# Side-chain replacements in a nanobody directed at a Gimesia aquarii ABM domain

A site that mixes nonpolar and acidic side chains poses a chemical problem: a binder must cover the greasy surface without stripping water from carboxylates and leaving them unpartnered. The site examined here, on an ABM domain-containing protein from Gimesia aquarii, was of this kind, with phenylalanines and methionines lying among glutamates and aspartates. All structures were computed, and every verdict on binding came from assessing those predicted interfaces, with nothing measured.

Target sequence: MIMSEKVIVEWAPFTLAEGISEPALLKASEALQEGFLRKQKGFLRRDLLKREGRQWVDVIHWASNEDASSAMQAVNESTSCQAYFQLMENIEAAEGDMVHFTKVRSWE

Starting nanobody (VHH) sequence: QVQLVESGGGLVQAGGSLRLSCAASGFTFSLNAMHWYRQAPGKEREWVAAIEAGDDDTHYADSVKGRFTISRDNAKNTVYLQMNSLKPEDTAVYYCNVRIPTSYYRPKEYWGQGTQVTVSA

Co-folded model of the target and the binder:
Amino acid sequence: MIMSEKVIVEWAPFTLAEGISEPALLKASEALQEGFLRKQKGFLRRDLLKREGRQWVDVIHWASNEDASSAMQAVNESTSCQAYFQLMENIEAAEGDMVHFTKVRSWE
Amino acid sequence: QVQLVESGGGLVQAGGSLRLSCAASGFTFSLNAMHWYRQAPGKEREWVAAIEAGDDDTHYADSVKGRFTISRDNAKNTVYLQMNSLKPEDTAVYYCNVRIPTSYYRPKEYWGQGTQVTVSA
Repeated sequence: MIMSEKVIVEWAPFTLAEGISEPALLKASEALQEGFLRKQKGFLRRDLLKREGRQWVDVIHWASNEDASSAMQAVNESTSCQAYFQLMENIEAAEGDMVHFTKVRSWE
Repeated sequence: QVQLVESGGGLVQAGGSLRLSCAASGFTFSLNAMHWYRQAPGKEREWVAAIEAGDDDTHYADSVKGRFTISRDNAKNTVYLQMNSLKPEDTAVYYCNVRIPTSYYRPKEYWGQGTQVTVSA
């Protein structure tokens, strides 16, 4: 029997708070990547996407649902995660709520 | 519990100055960006200024650039807004704001009660 865990794709849209510049967001994003995400078990890949206005999406790939859940719980103890999330508004983003997907197939 | 208390508002002649203060408690002040907003009668609340945690970089709405200065004193858990060259259109209730990351990607927002600034011609 081979492990059947499938990659989980996290879709995390957010609205950047008014008055926060793109360079400020990117600086906090780099700190989050180096100080938190790179160290999480099961972290595979991250893309930060931008739309018009203050609309953004983090797309994060995890090796399993358990790894994604564990990272989510660990966020509260991470100062780099807190420094990143405080830059966002607590409103529905144009791209919707956070959701997780199971990756079924990918092509190159 | 998070509390934000603004003070320093009042009535001032056009061209004058005021300094607003916002005393904060109930969270780790030095780790959070702080913001000022304002709301004039009959208008939506609008962002005025922000000061980042750590390196204290500052950002301003175009309408106040060069006239307003945001600053913070981490030892006193206080953020300030120095308002110079005041104009009648600066008349508003001014609010202090902080966003505390209590959940993933959706921080909880906290607001003070506001302090009235009135600029007479």

Residues are numbered sequentially along each chain, without an antibody numbering scheme. In the starting model, the nanobody's CDR3 loop lay across helices and strands of the target, with further contacts from CDR1, CDR2 and the framework. Each variant carried replacements in the binder and was compared with the working design, meaning the best obtained up to that point.

## 1. Positions 31 and 33

The first variant changed leucine 31 to alanine and alanine 33 to isoleucine in CDR1, where both residues hydrogen-bonded through their backbones to target Gln86. It outperformed the starting nanobody in silico and became the working design. The backbone bonds persisted, and Ile33 also rested against Gln86. This added contact may have helped, but the effects of the paired replacements could not be separated.

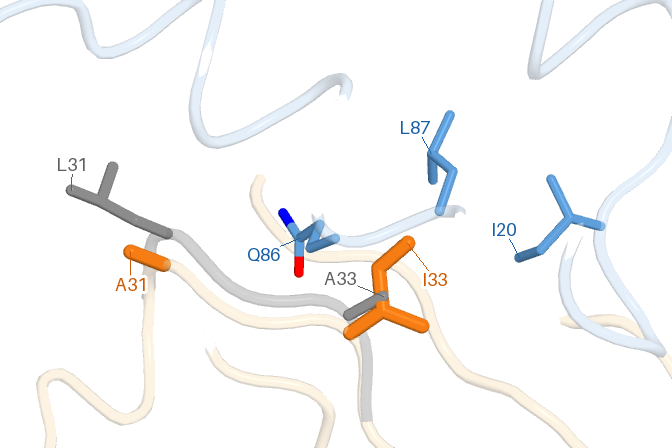
Leucine 31 to alanine and alanine 33 to isoleucine near target Ile20, Gln86 and Leu87, with old side chains gray, new ones orange and target residues blue. Dashes in these pictures mark polar contacts in a single prediction; the text counts only contacts that most of the models share.

## 2. Position 104

Tyrosine 104, in CDR3, was changed to tryptophan. The tyrosine had hydrogen-bonded to target Glu10 and lain against it and Met72, Val75, Phe85 and Met98. The replacement was predicted to boost binding greatly and was carried forward.

Trp104 kept the Glu10 bond and, while leaving Val75, reached target Phe36 and Ala71. Binder Pro101 also gained a backbone hydrogen bond to target Gln82. The larger indole probably filled this mostly nonpolar pocket more completely while still offering the carboxylate a donor.

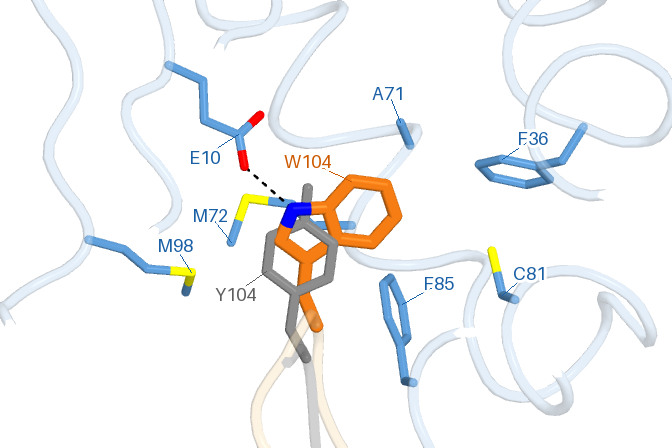
Tyrosine 104 to tryptophan among target Glu10, Phe36, Ala71, Met72, Phe85 and Met98.

## 3. Position 106

Changing arginine 106 to lysine altered a CDR3 residue that hydrogen-bonded to the backbone of target Pro13 and Gly96 and leaned on Asn90 and Met98. Predicted binding was essentially unchanged, and the arginine stayed. Lys106 only brushed target Asn90, Ile91 and Asp97, while binder Ile33 gained contact with target Ile20. The arginine's particular bonds therefore seemed dispensable, at least with the positive charge preserved.

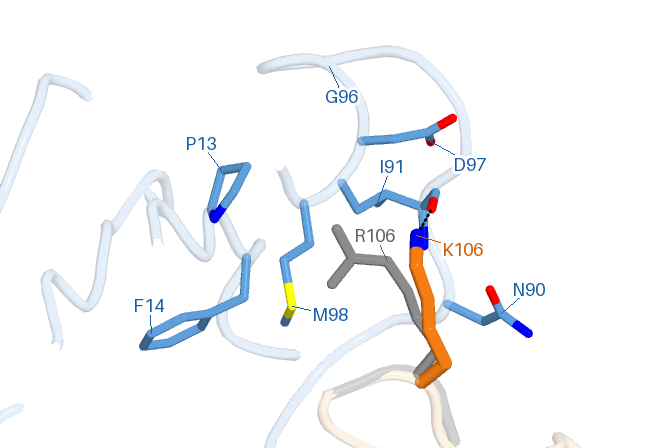
Arginine 106 to lysine near target Pro13, Asn90, Gly96, Asp97 and Met98.

## 4. Position 32

In CDR1, asparagine 32 was changed to histidine at a position that only grazed target Gln86. This variant outperformed the working design in silico and took its place. His32 made glancing contact with target Gln82 and Gln86, too little to explain the gain.

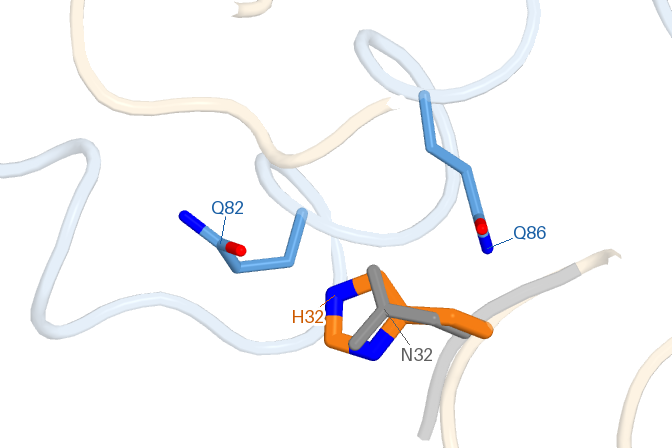
Asparagine 32 to histidine beside target Gln82 and Gln86.

## 5. Position 105

The change of tyrosine 105 to glycine removed a CDR3 side chain that hydrogen-bonded to target Asp58 and nestled among Ala12, Phe14, Tyr84, Phe85, Met88 and Met98. Binding was predicted to diminish sharply, and the variant was set aside. It could not be placed reliably on the target. Glycine presumably left the pocket empty and the aspartate without its partner, and may also have loosened the loop.

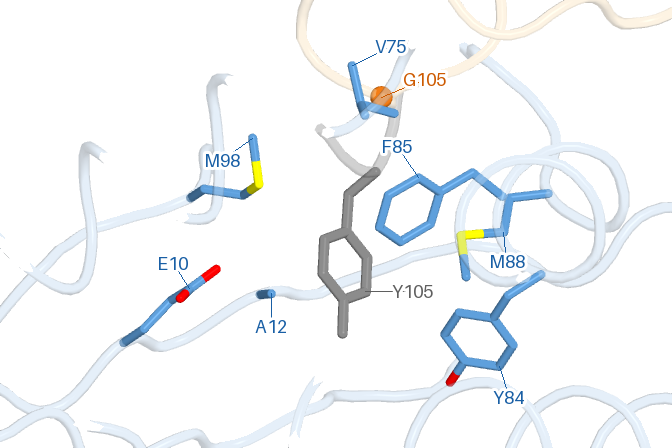
Tyrosine 105 to glycine, overlaid on the working design's pose, with target Ala12, Tyr84, Phe85, Met88 and Met98.

## 6. Position 107

Proline 107 was changed to valine. This CDR3 proline had rested on target Phe85 and Met88 and formed a backbone hydrogen bond with Asn90. The variant performed on a par with the working design in silico and was not adopted.

Val107 kept only the Asn90 bond. Binder Pro101 and Arg106 lost their hydrogen bonds to target Gln82 and Pro13, and binder Trp104 lost its close packing with target Glu10. A new salt bridge between binder Arg99 and target Glu89 may have offset some of this.

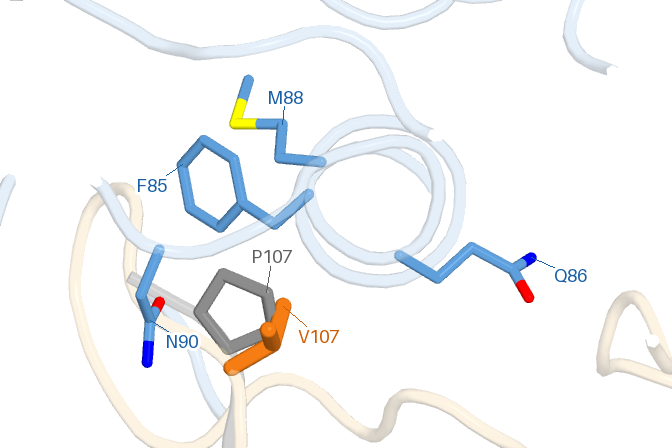
Proline 107 to valine near target Phe85, Met88 and Asn90.

## 7. Positions 31 and 99

This variant combined alanine 31 to aspartate in CDR1 with arginine 99 to glutamine in CDR3. The alanine had lightly touched target Gln86, and the arginine had lain against Glu89. The pair underperformed severely in silico and was discarded. No dependable binding arrangement emerged. Both replacements made the binder more negative, which might be unfavorable against an acidic surface, but neither was tested alone.

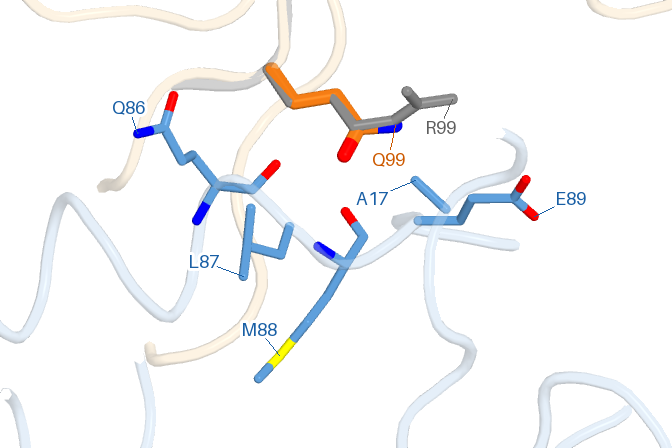
Arginine 99 to glutamine, overlaid on the working design's pose, with target Gln86, Leu87, Met88 and Glu89.

## 8. Position 53

Alanine 53, a CDR2 residue without consistent target contact, was changed to proline. The replacement made no appreciable difference to predicted binding, so alanine remained. Pro53 just reached target Gln86, suggesting a peripheral position able to accommodate a more rigid backbone.

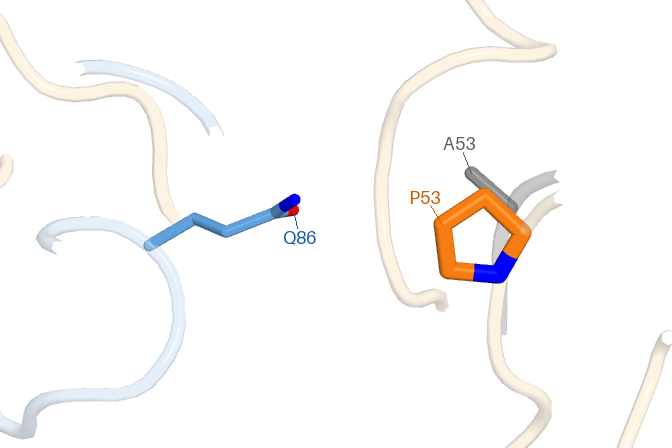
Alanine 53 to proline beside target Gln86.

## 9. Positions 33 and 105

Isoleucine 33 to histidine was paired with tyrosine 105 to histidine. By this stage the isoleucine touched target Ile20, Gln86 and Leu87, while the tyrosine occupied the pocket containing Asp58. Together the replacements were predicted to diminish binding, and neither was kept.

His33 retained the backbone bond to target Gln86 and contact with Ile20 and Leu87. His105 still hydrogen-bonded to target Asp58 but no longer reached Tyr84 or Met98. Elsewhere, binder Ala50 met target Gly19, and binder Arg106 formed a salt bridge with target Asp97. The smaller, more polar ring at 105 may have underfilled its pocket, although His33 could share the responsibility.

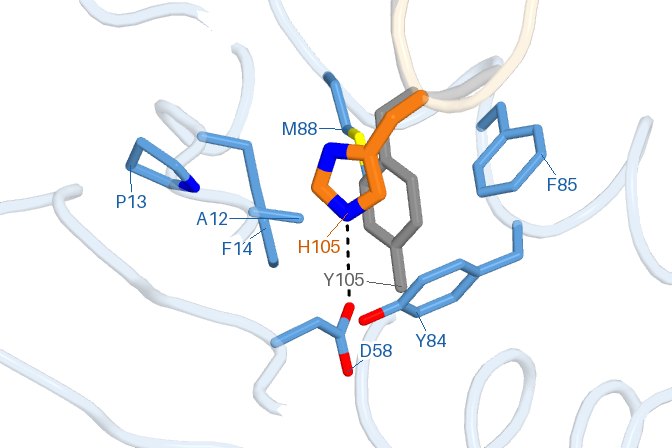
Tyrosine 105 to histidine among target Ala12, Phe14, Asp58, Tyr84, Phe85 and Met88.

## 10. Position 107

The replacement of proline 107 by alanine again altered the residue lying over target Phe85 and Met88. In silico, the variant underperformed by a wide margin, and proline was retained.

Ala107 kept a backbone bond to target Asn90 but lost the nonpolar contacts. Binder Pro101 and Arg106 lost their bonds to target Gln82 and Pro13, while binder Arg99 and Arg106 formed salt bridges with target Glu89 and Asp97, respectively. Valine had been tolerated with similar losses, so the contacts did not explain the difference. Its branched side chain may have restrained the loop better than alanine could.

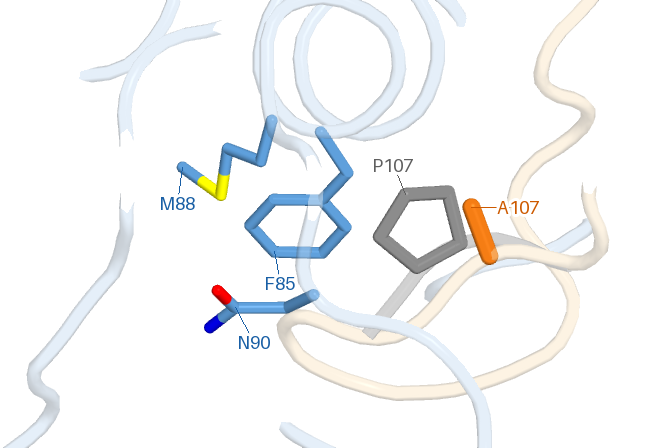
Proline 107 to alanine near target Phe85, Met88 and Asn90.

## 11. Positions 103 and 104

Within CDR3, serine 103 was changed to valine and tryptophan 104 to glycine. The serine had skimmed target Val75 and Phe85, and the tryptophan had filled the pocket beside Glu10. A large loss of binding was predicted, leaving the working design in place. The modelled complex was too uncertain to assign contacts. Removal of the indole was the likelier cause, though the valine's contribution was not isolated.

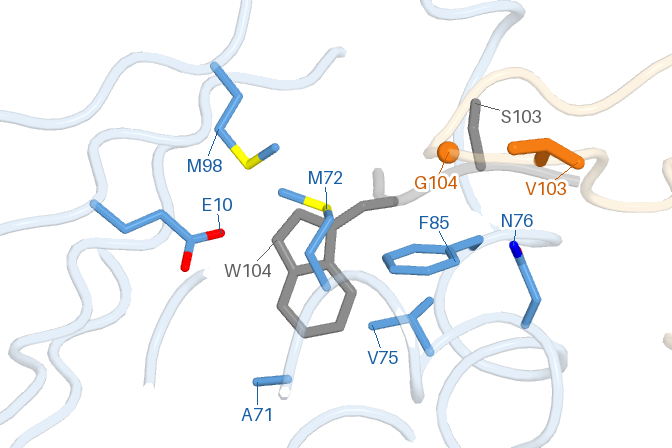
Serine 103 to valine and tryptophan 104 to glycine near target Glu10, Met72, Val75, Phe85 and Met98.

## 12. Position 104

Changing tryptophan 104 to tyrosine restored the original residue where the indole had contacted target Glu10, Phe36 and Ala71, among others. The reversion strongly underperformed in silico and was not kept.

Tyr104 still hydrogen-bonded to target Glu10 and regained Val75, but lost Phe36 and Ala71. Binder Pro101 lost its bond to target Gln82, although binder Glu109 gained contact with target Asn90. This near mirror image of variant 2 suggested that the rings differed chiefly in fit, since either could partner the glutamate.

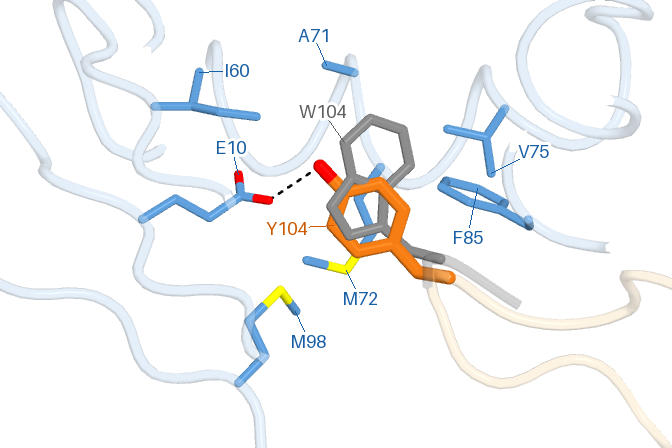
Tryptophan 104 to tyrosine among target Glu10, Ala71, Met72, Val75, Phe85 and Met98.

## 13. Position 101

Proline 101 was changed to leucine. This CDR3 residue had sat against target Gln82, Phe85 and Gln86, with a backbone hydrogen bond to Gln82. Leucine was predicted to diminish binding greatly and was rejected. The variant's position on the target was uncertain, perhaps because the compact proline ring had both fitted the helix surface and shaped the loop leading to binder Trp104 and Tyr105.

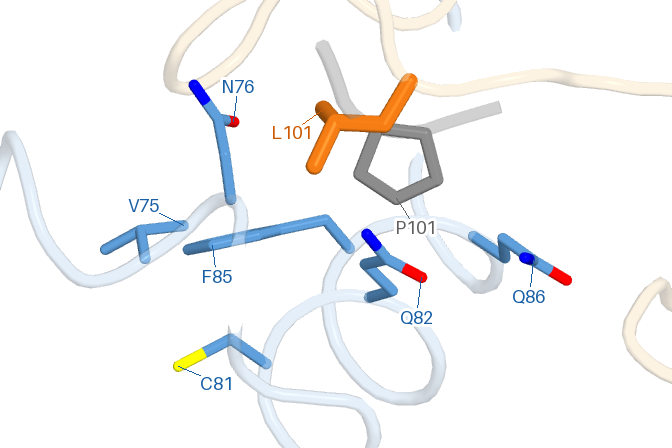
Proline 101 to leucine beside target Gln82, Phe85 and Gln86.

## 14. Positions 32 and 102

Histidine 32 to lysine in CDR1 accompanied threonine 102 to valine in CDR3. The histidine had grazed target Gln82 and Gln86, and the threonine Val75 and Asn76. Predicted binding held about level, and the working design stood. Lys32 formed a hydrogen bond to target Gln82, while Val102 kept the threonine's faint contacts. An exposed hydrogen bond competes with water and may have added little, though opposing effects of the replacements could not be excluded.

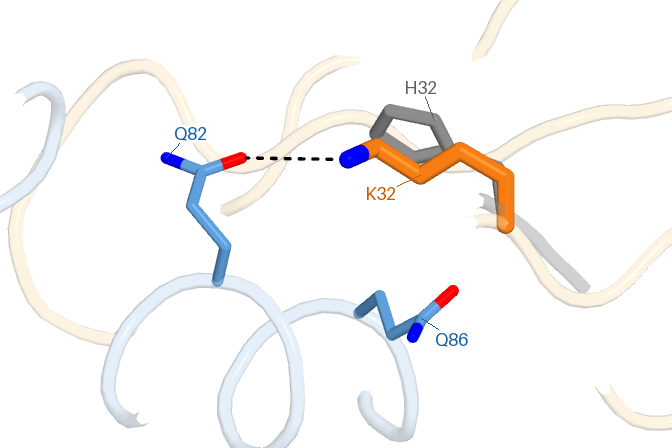
Histidine 32 to lysine beside target Gln82 and Gln86.

## 15. Position 106

Arginine 106 was changed to leucine. In the working design, the arginine hydrogen-bonded to the backbone of target Pro13 and touched Met98. The variant underperformed in silico, so arginine was kept. Leu106 lay against target Glu95 instead, and binder Trp104 lost its close packing with target Glu10. Since lysine had been tolerated without the arginine's hydrogen bonds, the likelier loss was that of positive charge near target Glu95 and Asp97.

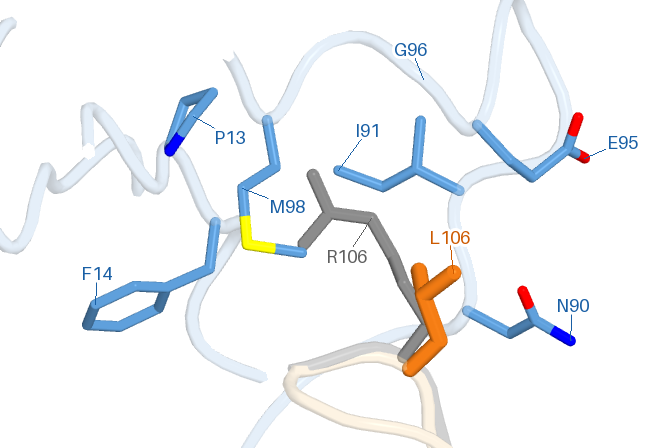
Arginine 106 to leucine near target Pro13, Glu95, Gly96 and Met98.

## 16. Position 33

Changing isoleucine 33 to asparagine put a polar amide where the side chain had met target Ile20, Gln86 and Leu87. The variant neither outperformed nor underperformed in silico, and isoleucine stayed. Asn33 kept only the backbone bond to target Gln86. The isoleucine's packing thus appeared inessential, which cautioned against crediting it with the gain in variant 1.

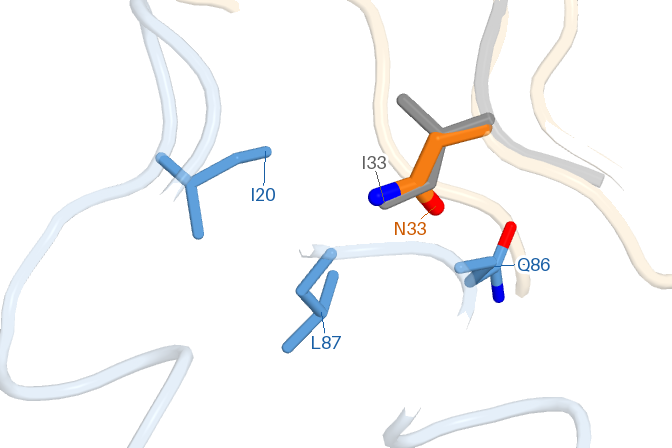
Isoleucine 33 to asparagine near target Ile20, Gln86 and Leu87.

## 17. Position 105

Tyrosine 105, whose ring lay among target Phe14, Tyr84 and Phe85 and whose hydroxyl could partner Asp58, was changed to leucine. A steep fall in binding was predicted, and tyrosine was retained. The model gave no trustworthy placement. Nonpolar bulk alone seemed insufficient, as leucine offered neither a flat ring nor a donor for the aspartate.

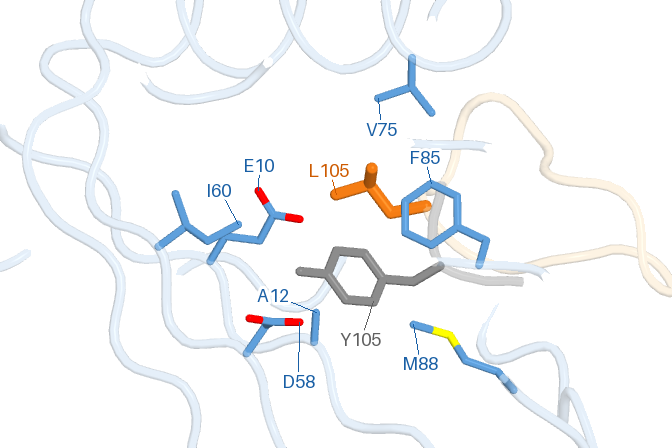
Tyrosine 105 to leucine among target Ala12, Asp58, Phe85 and Met88.

## 18. Position 101

The change of proline 101 to tyrosine placed an aromatic residue where the proline had met target Gln82, Phe85 and Gln86. This variant underperformed heavily in silico and was dropped. As with leucine, no reliable complex was obtained, consistent with a need for proline's small size, its backbone constraint, or both.

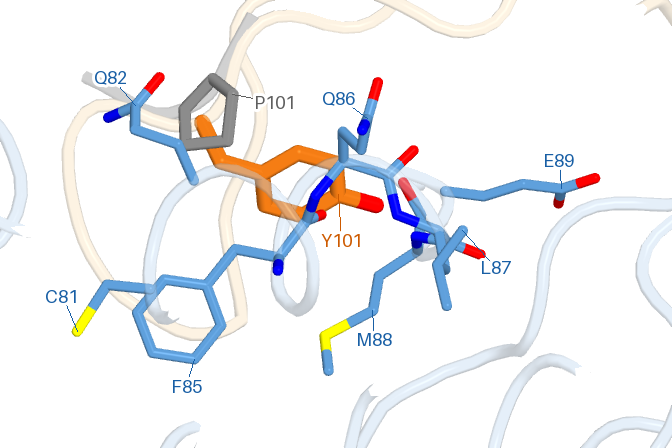
Proline 101 to tyrosine, overlaid on the working design's pose, with target Cys81, Gln82, Phe85 and Gln86.

## 19. Position 105

Tyrosine 105 was changed to tryptophan in the pocket where it hydrogen-bonded to target Asp58 and touched Ala12, Phe14 and Met88, among others. The replacement was predicted to diminish binding markedly and was not adopted. The binder's orientation could not be established. The wider indole may have crowded the pocket or held its donor away from the aspartate, so the enlargement favored at 104 did not transfer to its neighbor.

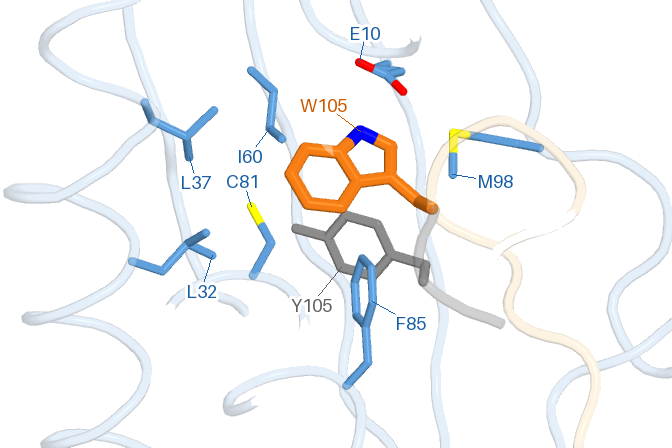
Tyrosine 105 to tryptophan near target Glu10, Ile60, Phe85 and Met98.

## The resulting design and what the target favors

The best design was variant 4, which carried leucine 31 to alanine, asparagine 32 to histidine, alanine 33 to isoleucine and tyrosine 104 to tryptophan. It far outperformed the starting nanobody in silico, and its interface was modelled with confidence.

Final nanobody sequence: QVQLVESGGGLVQAGGSLRLSCAASGFTFSAHIMHWYRQAPGKEREWVAAIEAGDDDTHYADSVKGRFTISRDNAKNTVYLQMNSLKPEDTAVYYCNVRIPTSWYRPKEYWGQGTQVTVSA

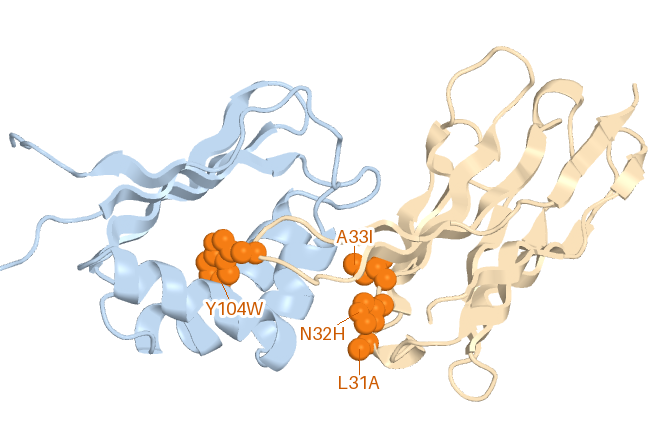
The whole final complex, with the target pale blue, the binder pale orange and the side chains that differ from the start as orange spheres.

The predictions favored an interface carried by CDR3, with adjacent aromatic residues that each covered nonpolar surface and hydrogen-bonded to a carboxylate. Tryptophan suited position 104, reaching target Phe36 and Ala71 while partnering Glu10. Tyrosine suited position 105, fitting among target Phe14, Tyr84 and Met88 while partnering Asp58. Around them, the models favored proline at 101, a positive side chain at 106, and proline or valine at 107.

In CDR1, histidine was preferred to asparagine at 32 for reasons that remained unclear, and position 33 kept its backbone bond to target Gln86 with every side chain tried. The changes to avoid, according to the predictions, were a smaller ring at 104, glycine, leucine or tryptophan at 105, bulky residues at 101, leucine at 106, alanine at 107, and the combination of Asp31 with Gln99.